# Fitting a helical minibinder to Campylobacter peptide deformylase

The site on this target, peptide deformylase from Campylobacter, posed a problem of mixed chemistry. Its helices presented leucine, isoleucine, valine and aromatic rings among glutamines and charged groups. Covering greasy side chains pays, but stripping water from a polar neighbour has a cost, and a binder here had to deal with both at once.

The target sequence: MKKIVLLALASLAFGVQESEFKVYEQILNQLDTKQIPAFVIQTAKPNLPSRVDEMITLKDVSSDGLNIHGEFVLNETKTKKLKGYNKAQISALKDEFYQNGKEALCNSGMARAALNRGITLSGSYGFEGRHLFDLKLDKSSCE

The starting binder, 79 residues long: SREENLRELLVEIIEELLAELERRKEIAEGDPEMRERIEKLIEDFRDLKESVKAGEDIIDVGVEFAPLFSDFLDIVREQ

Folding the sequences together gives this model.
């Protein structure tokens, strides 16, 4: 569960599986920083929508400057019945996703290399057409 | 330049994938369906390599590379 959730932003923002990360890390290292968002978006889009795990689906990706943005849709699980969540429970979910995303992205060679070059990663998370929260990670998230 | 280095890297990666696919084609001697998948993938990677050398836009190259590399990994998992 934690490892699958931890790869959500990295693998689906880049449209790649964990086993592909080393090849794409080499490619990213040779791209000019300004080319990275377009490369990521164009390689990811043909595979969307993509199920990240039991709870998370990546619906779309986009970029603005050096920011790569993922649009995510959440599904309920046996233990997380999102329909009944109040504001405090949504806030706790956001904090959990941020900590898990930080751990995953900061420990991924591919994602960490992009963050270190000034790329930022953001996500919007929705449930049944309703926006729940946004997250953003940058280089300072890993410091 | 970074672009020239990237093109050289992509050609090297594709050549290594082609060499591995040729080896795996021999492993699939008794499996005509798998051999046909491998042969088609070899053709597609060769075409992509020539496009990289000819100067095709690097973003377009990435769009073409990603599904071929995914197919390569599927073959590796299945063999």
């Amino acid at each position: 569960m934690k490892k699958i959730v931890l790869l959500a932003l990295a693998s689906l923002a880049f449209g790649v599986q964990e086993s592909e990360f080393k090849v794409y890390e080499q490619i990213l290292n040779q791209l000019d920083t300004k080319q990275i968002p377009a490369f990521v978006i164009q390689t990811a889009k043909p595979n969307l929508p993509s199920r990240v795990d039991e709870m998370i689906t990546l619906k779309d990706v986009s970029s603005d400057g050096l920011n790569i943005h993922g649009e995510f849709v959440l599904n309920e699980t046996k233990t997380k019945k999102l329909k009944g969540y109040n504001k405090a429970q949504i806030s706790a979910l956001k904090d959990e996703f941020y900590q898990n995303g930080k751990e995953a992205l900061c420990n991924s060679g591919m994602a960490r290399a992009a963050l270190n070059r000034g790329i930022t990663l953001s996500g919007s998370y929705g449930f049944e057409g309703r926006h729940l929260f946004d997250l953003k990670l940058d280089k300072s998230s890993c410091e | 330049s970074r672009e020239e280095n990237l093109r050289e890297l992509l050609v090297e990666i594709i050549e290594e994938l082609l060499a591995e696919l040729e080896r795996r084609k021999e492993i699939a001697e008794g499996d005509p369906e798998m051999r046909e998948r491998i042969e088609k993938l070899i053709e597609d990677f060769r075409d992509l390599k020539e496009s990289v050398k000819a100067g095709e836009d690097i973003i377009d190259v990435g769009v073409e590379f990603a599904p071929l590399f995914s197919d390569f990994l599927d073959i590796v998992r299945e063999q």

Every structure and binding effect below was predicted by computer, with no experiments behind it. A script chose the changes, and each mutant was compared with the parent sequence, meaning the best design up to that point.

## The binder's first and third helices

With R2H/L10V/L73I, the binder was predicted to grip the target far worse. In the parent sequence, R2 had formed a salt bridge with target D32 and hydrogen bonds to the backbone of N29 and L31. Binder L10 had rested on target I27, and L73 on target E20. All three replacements had less reach, which may have loosened both helices. The model could not place this mutant reliably, so its contacts were unknown, and the parent sequence stayed.

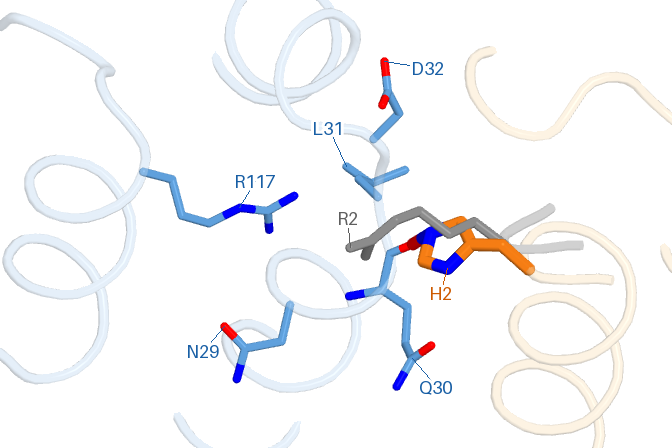
R2H beside target N29, Q30, L31, D32 and R117, with the old side chain gray, the new one orange and the target's residues blue. Each close-up shows one of several predicted models, with close polar atoms joined by dashes; the discussion ignores those that don't recur across predictions.

For L10F/A66W/R77Q, the model expected binding to fall. Binder L10 and A66 had sat against target I27 and T43, while R77 had no lasting contact. Large rings at the first two positions could have crowded the interface, though no dependable structure emerged to confirm it. The changes were dropped.

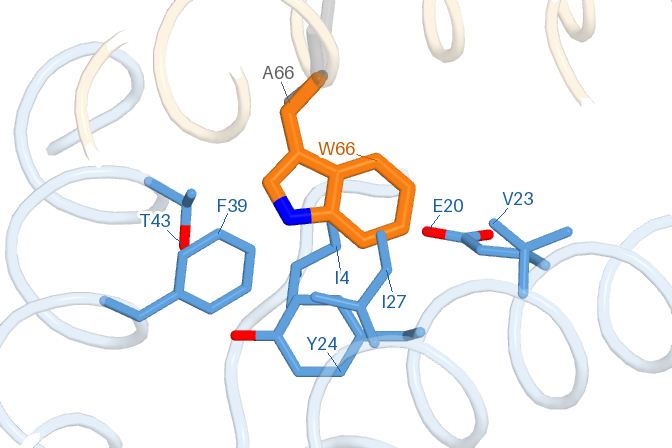
A66W with target residues including Y24, I27, F39 and T43.

As far as predicted binding went, R2K/L6Q/I58V/F69Q was neutral. The binder, however, took up a different position. K2 kept none of the arginine's contacts, and Q6 touched only target Q30, where leucine had also covered I27 and L31. Binder V58 now met target I27 and Q30, while Q69 traded the ring's contacts with target E20 and V23 for a hydrogen bond to Y24. The new contacts seemed to offset the losses, and the parent sequence was retained.

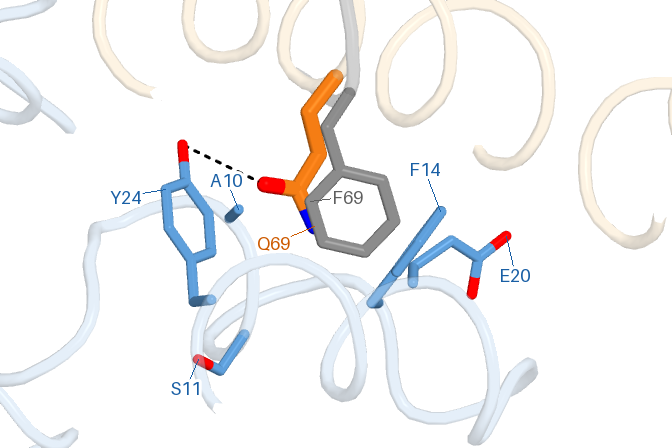
F69Q with the old binder overlaid on the new pose, among target A10, S11, F14, E20 and Y24.

## Around target I27, F39 and Q42

With R2Y/L10W/I58K/I59T, the modelled grip was far weaker, and the binder's placement was uncertain. On helix 3, I59 had lain against target A38, F39 and Q42, with I58 grazing L31, Q35 and F39. Lysine and threonine probably suited that partly greasy surface poorly. The mutant also lost the arginine at binder position 2 and put a bulky ring at 10, so no single cause stood out.

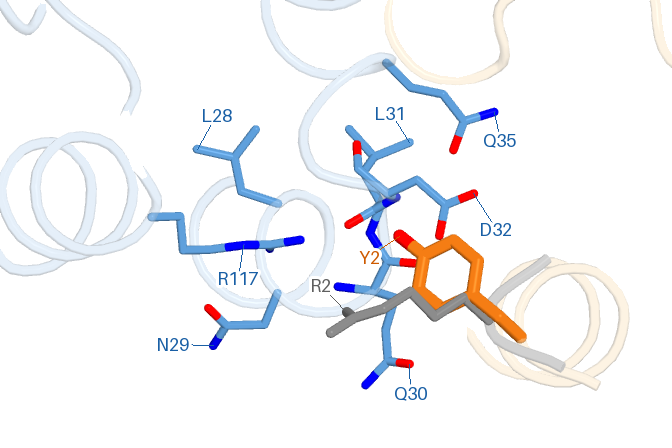
R2Y, overlaid on the earlier design's pose, near target N29, Q30, L31, D32 and R117.

For L6F/L9F/I58T/L73P, binding was expected to fall sharply, and no trustworthy complex was found. Binder L6 had covered target I27, Q30 and L31, and binder L9 had leaned on Q26. Phenylalanine kept the greasiness but may have been the wrong shape. Proline, which lacks a backbone hydrogen-bond donor, could also have distorted helix 3 opposite target E20.

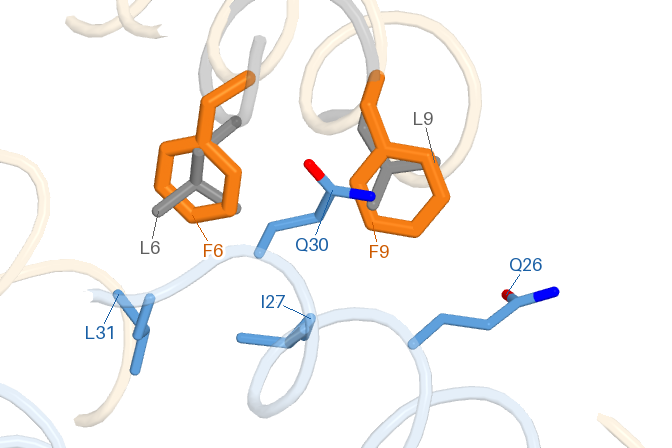
L6F and L9F facing target Q26, I27, Q30 and L31.

In terms of computed binding, L10E/V63I/S70L was strongly detrimental. It put a carboxylate where binder L10 had touched target I27, a likely poor match. It also enlarged V63, against target Q42, and S70, which had only brushed target E20. Without a credible structure, these effects could not be separated.

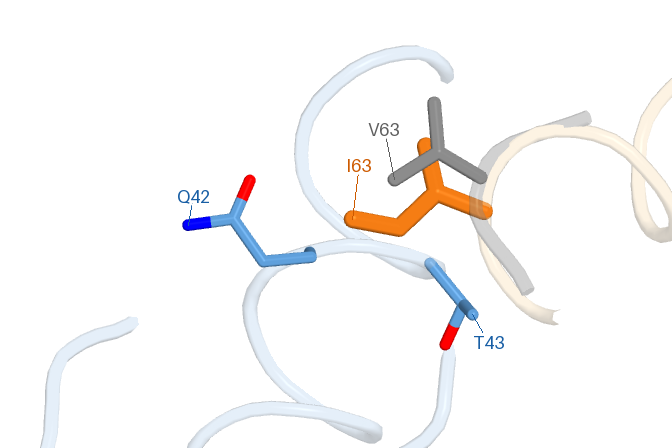
V63I, overlaid on the earlier design's pose, beside target Q42 and T43.

With N5Y/V63L/F69M, the binder was predicted to hold on far less well, and its position was unresolved. Binder N5 had been at the fringe, near target Q30, while V63 had met Q42 and F69 had covered E20 and V23. The two helix 3 changes kept those side chains hydrophobic, a hint that shape mattered too, although the new tyrosine could have been responsible.

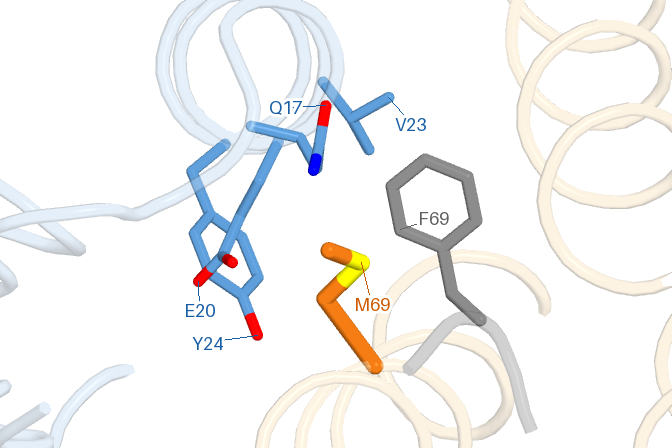
F69M near target Q17, E20, V23 and Y24.

For R2M/L9N/L10R, the model expected binding to drop. Methionine could not make the binder's salt bridge to target D32, and the leucines facing target Q26 and I27 became polar or charged. Helix 1 plausibly lost much of its greasy face, but the mutant could not be docked with confidence. The starting design remained the parent sequence.

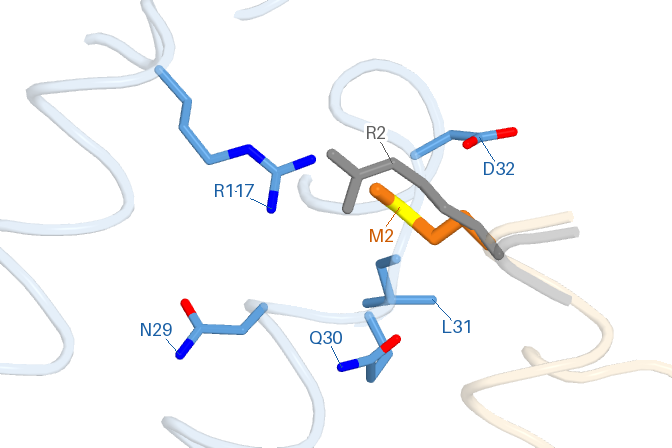
R2M, overlaid on the earlier design's pose, near target N29, Q30, L31, D32 and R117.

## Opposite target E20, and out on binder helix 2

As far as predicted binding went, L73F was beneficial. Leucine near the end of binder helix 3 had touched target E20, and phenylalanine reached S19 as well. The broader side chain presumably covered more of the target helix, lying along the carbon stem of the glutamate. This single change gave the new parent sequence.

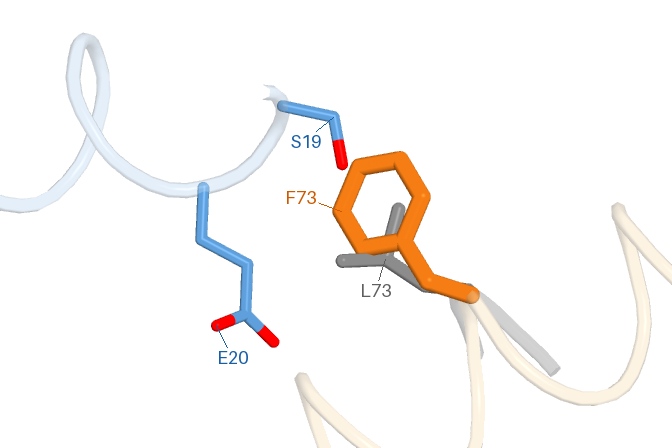
L73F against target S19 and E20.

With E39K, the computed grip was about the same. This position on binder helix 2 made no persistent contact as either glutamate or lysine, which probably explained why reversing its charge mattered so little. The change was not kept.

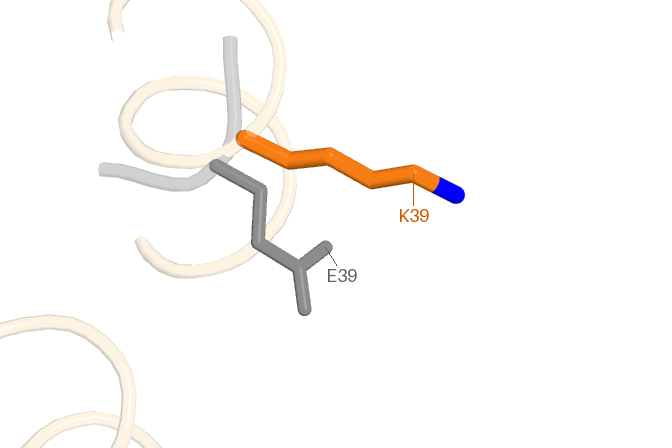
E39K, with no target residue close enough to be drawn.

## Along helix 3 and the start of helix 1

For R2K/E16Q/G62L, the model expected binding to rise. Binder G62, with no side chain, had only skimmed target F39 and T43, whereas leucine reached I27, L31 and F39. The binder shifted, bringing its L9 and F65 onto target I27 and its V63 onto T43, while I59 let go of target A38 and Q42.

Binder K2 still touched target Q30 but lost the salt bridge and backbone hydrogen bond, and Q16 had no regular partner. Filling a hydrophobic gap with leucine was the likeliest source of the gain, though it was never tested alone. All three changes were carried forward.

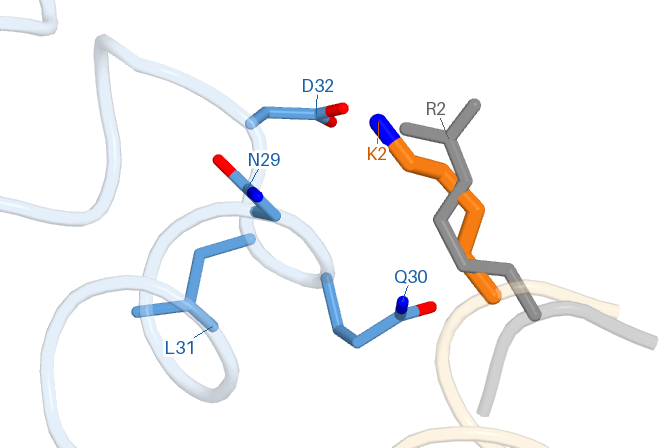
R2K with the old binder overlaid on the new pose, beside target N29, Q30, L31 and D32.

For modelled binding, E64T/P67N/S70D/F73L was beneficial. The contacts did little to explain it. Binder position 73 went back to leucine, keeping target V16 and E20 but losing S19, and D70 brought a negative charge close to target E20. Binder T64 stayed clear, N67 grazed target T43, and F65 gained target V23. Removing a proline may have steadied helix 3 enough to outweigh the apparent costs. This became the parent sequence.

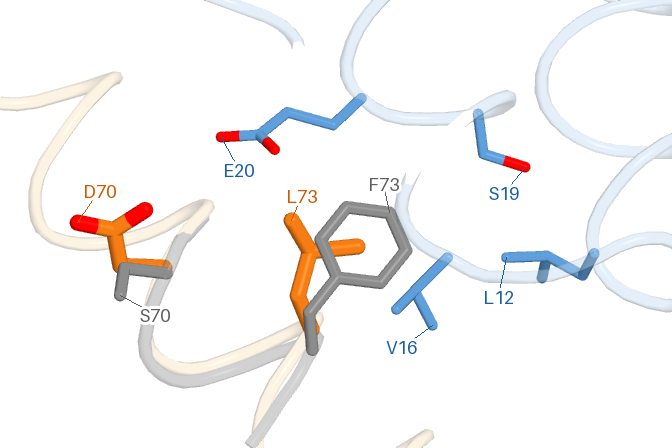
F73L and S70D near target L12, V16, S19 and E20.

With R24L/V63G/F65S/F69V, the predicted grip was far worse, and no reliable arrangement was found. Binder F65 and F69 had together covered target E20, V23, Y24 and I27, while V63 had met Q42 and T43. Shrinking all three probably hollowed out the contact face of helix 3. Binder R24 had made no regular contact.

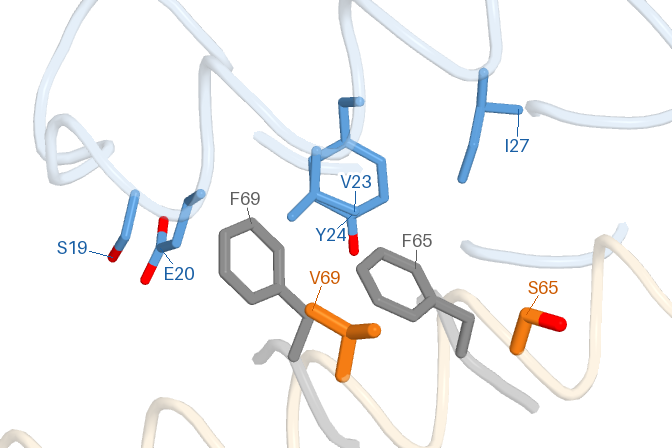
F69V and F65S opposite target S19, E20, V23, Y24 and I27.

For L10I/L62W/V63N, the model expected a steep fall in binding and could not settle on a complex. Tryptophan may have overfilled the space that binder L62 occupied among target I27, L31 and F39. The mutant also altered the branching at binder position 10, against target I27, and made position 63 polar, beside target Q42 and T43. The parent sequence stood.

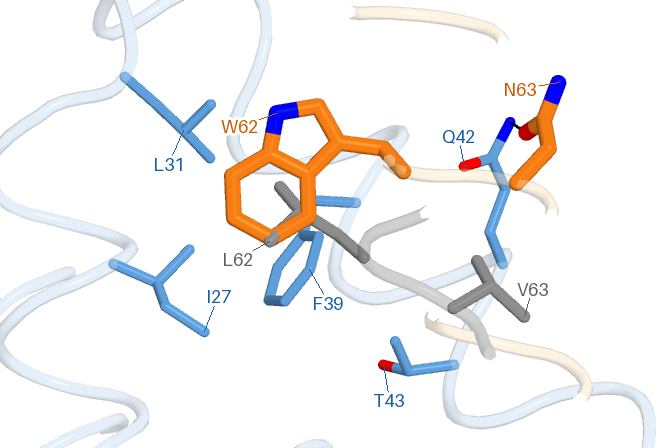
L62W and V63N among target I27, L31, F39, Q42 and T43.

## The binder's outer surface and helix 1

As far as computed binding went, E43P/E50K/D71S was beneficial. None of these binder positions, two on helix 2 and one on helix 3, touched the target consistently before or after, so contacts offered no explanation. Losing acidic groups, or a small adjustment of the fold, might have helped. The mutant became the parent sequence.

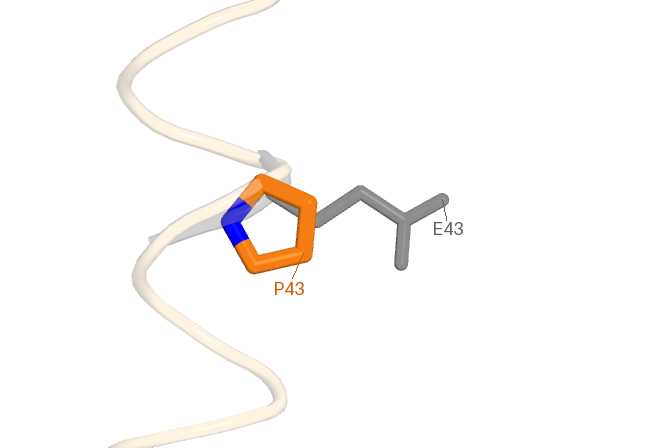
E43P, with no target residue near enough to be drawn.

With K2R, the binder was predicted to grip about as well as before. Arginine did not recover the salt bridge to target D32. It lost lysine's contact with target Q30 and remained near the like-charged target R117, while binder L9 picked up target M1. The choice between these two basic residues appeared to matter little here, and lysine stayed.

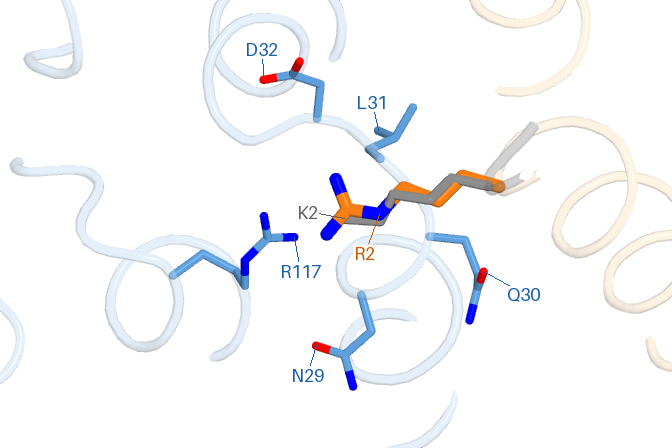
K2R near target N29, Q30, L31, D32 and R117.

For L6G/L9M/L10Y/F65L, binding was expected to fall a long way. All four original binder residues had touched target I27, with L6 also reaching Q30, L9 reaching I4 and Q26, and F65 reaching V23. Reshaping them together probably broke up the cluster around I27, though the model gave no dependable structure. The changes were discarded.

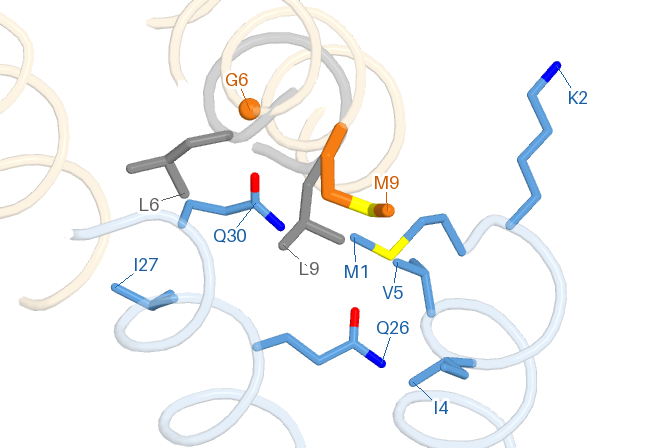
L9M and L6G with target residues including I4, Q26, I27 and Q30.

## What the target wanted

The best design was the one produced by E43P/E50K/D71S. It had a confidently modelled interface and was predicted to bind far better than the start. It carried R2K/E16Q/E43P/E50K/G62L/E64T/P67N/S70D/D71S, with position 73 back at leucine.

The final sequence: SKEENLRELLVEIIEQLLAELERRKEIAEGDPEMRERIEKLIPDFRDLKKSVKAGEDIIDVLVTFANLFDSFLDIVREQ

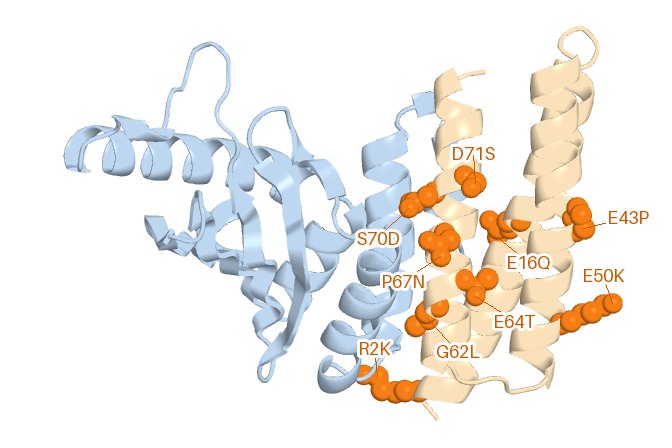
The final complex, with the target pale blue, the binder pale orange and side chains that differ from the start as orange spheres.

The predictions favored a continuous hydrophobic face across binder helices 1 and 3. Binder L6, L9, L10, I13, L62 and F65 surrounded target I27, while I59, L62 and the small A66 covered target F39. Valine at binder position 63 fitted against target Q42 and T43, and F69 spanned target E20, V23 and Y24. Further along, binder F72 met target L12, and L73, V76 and R77 gathered at target V16.

Binder position 62 appeared to want a medium-sized aliphatic side chain, and 65 and 69 aromatic rings, although glutamine at 69 was tolerated in a different pose. At 73, phenylalanine beat leucine when tested alone, but leucine served in the final design. Position 2 accepted lysine or arginine, and its salt bridge was dispensable.

The predictions argued against shrinking the helix 3 rings, or putting charges and oversized rings into the cluster around target I27. Every mutant that altered binder L10, V63 or F65 fared worse, even with conservative replacements. Those changes always came with others, so the safest reading was to preserve both the shape and the greasiness of that face as a whole.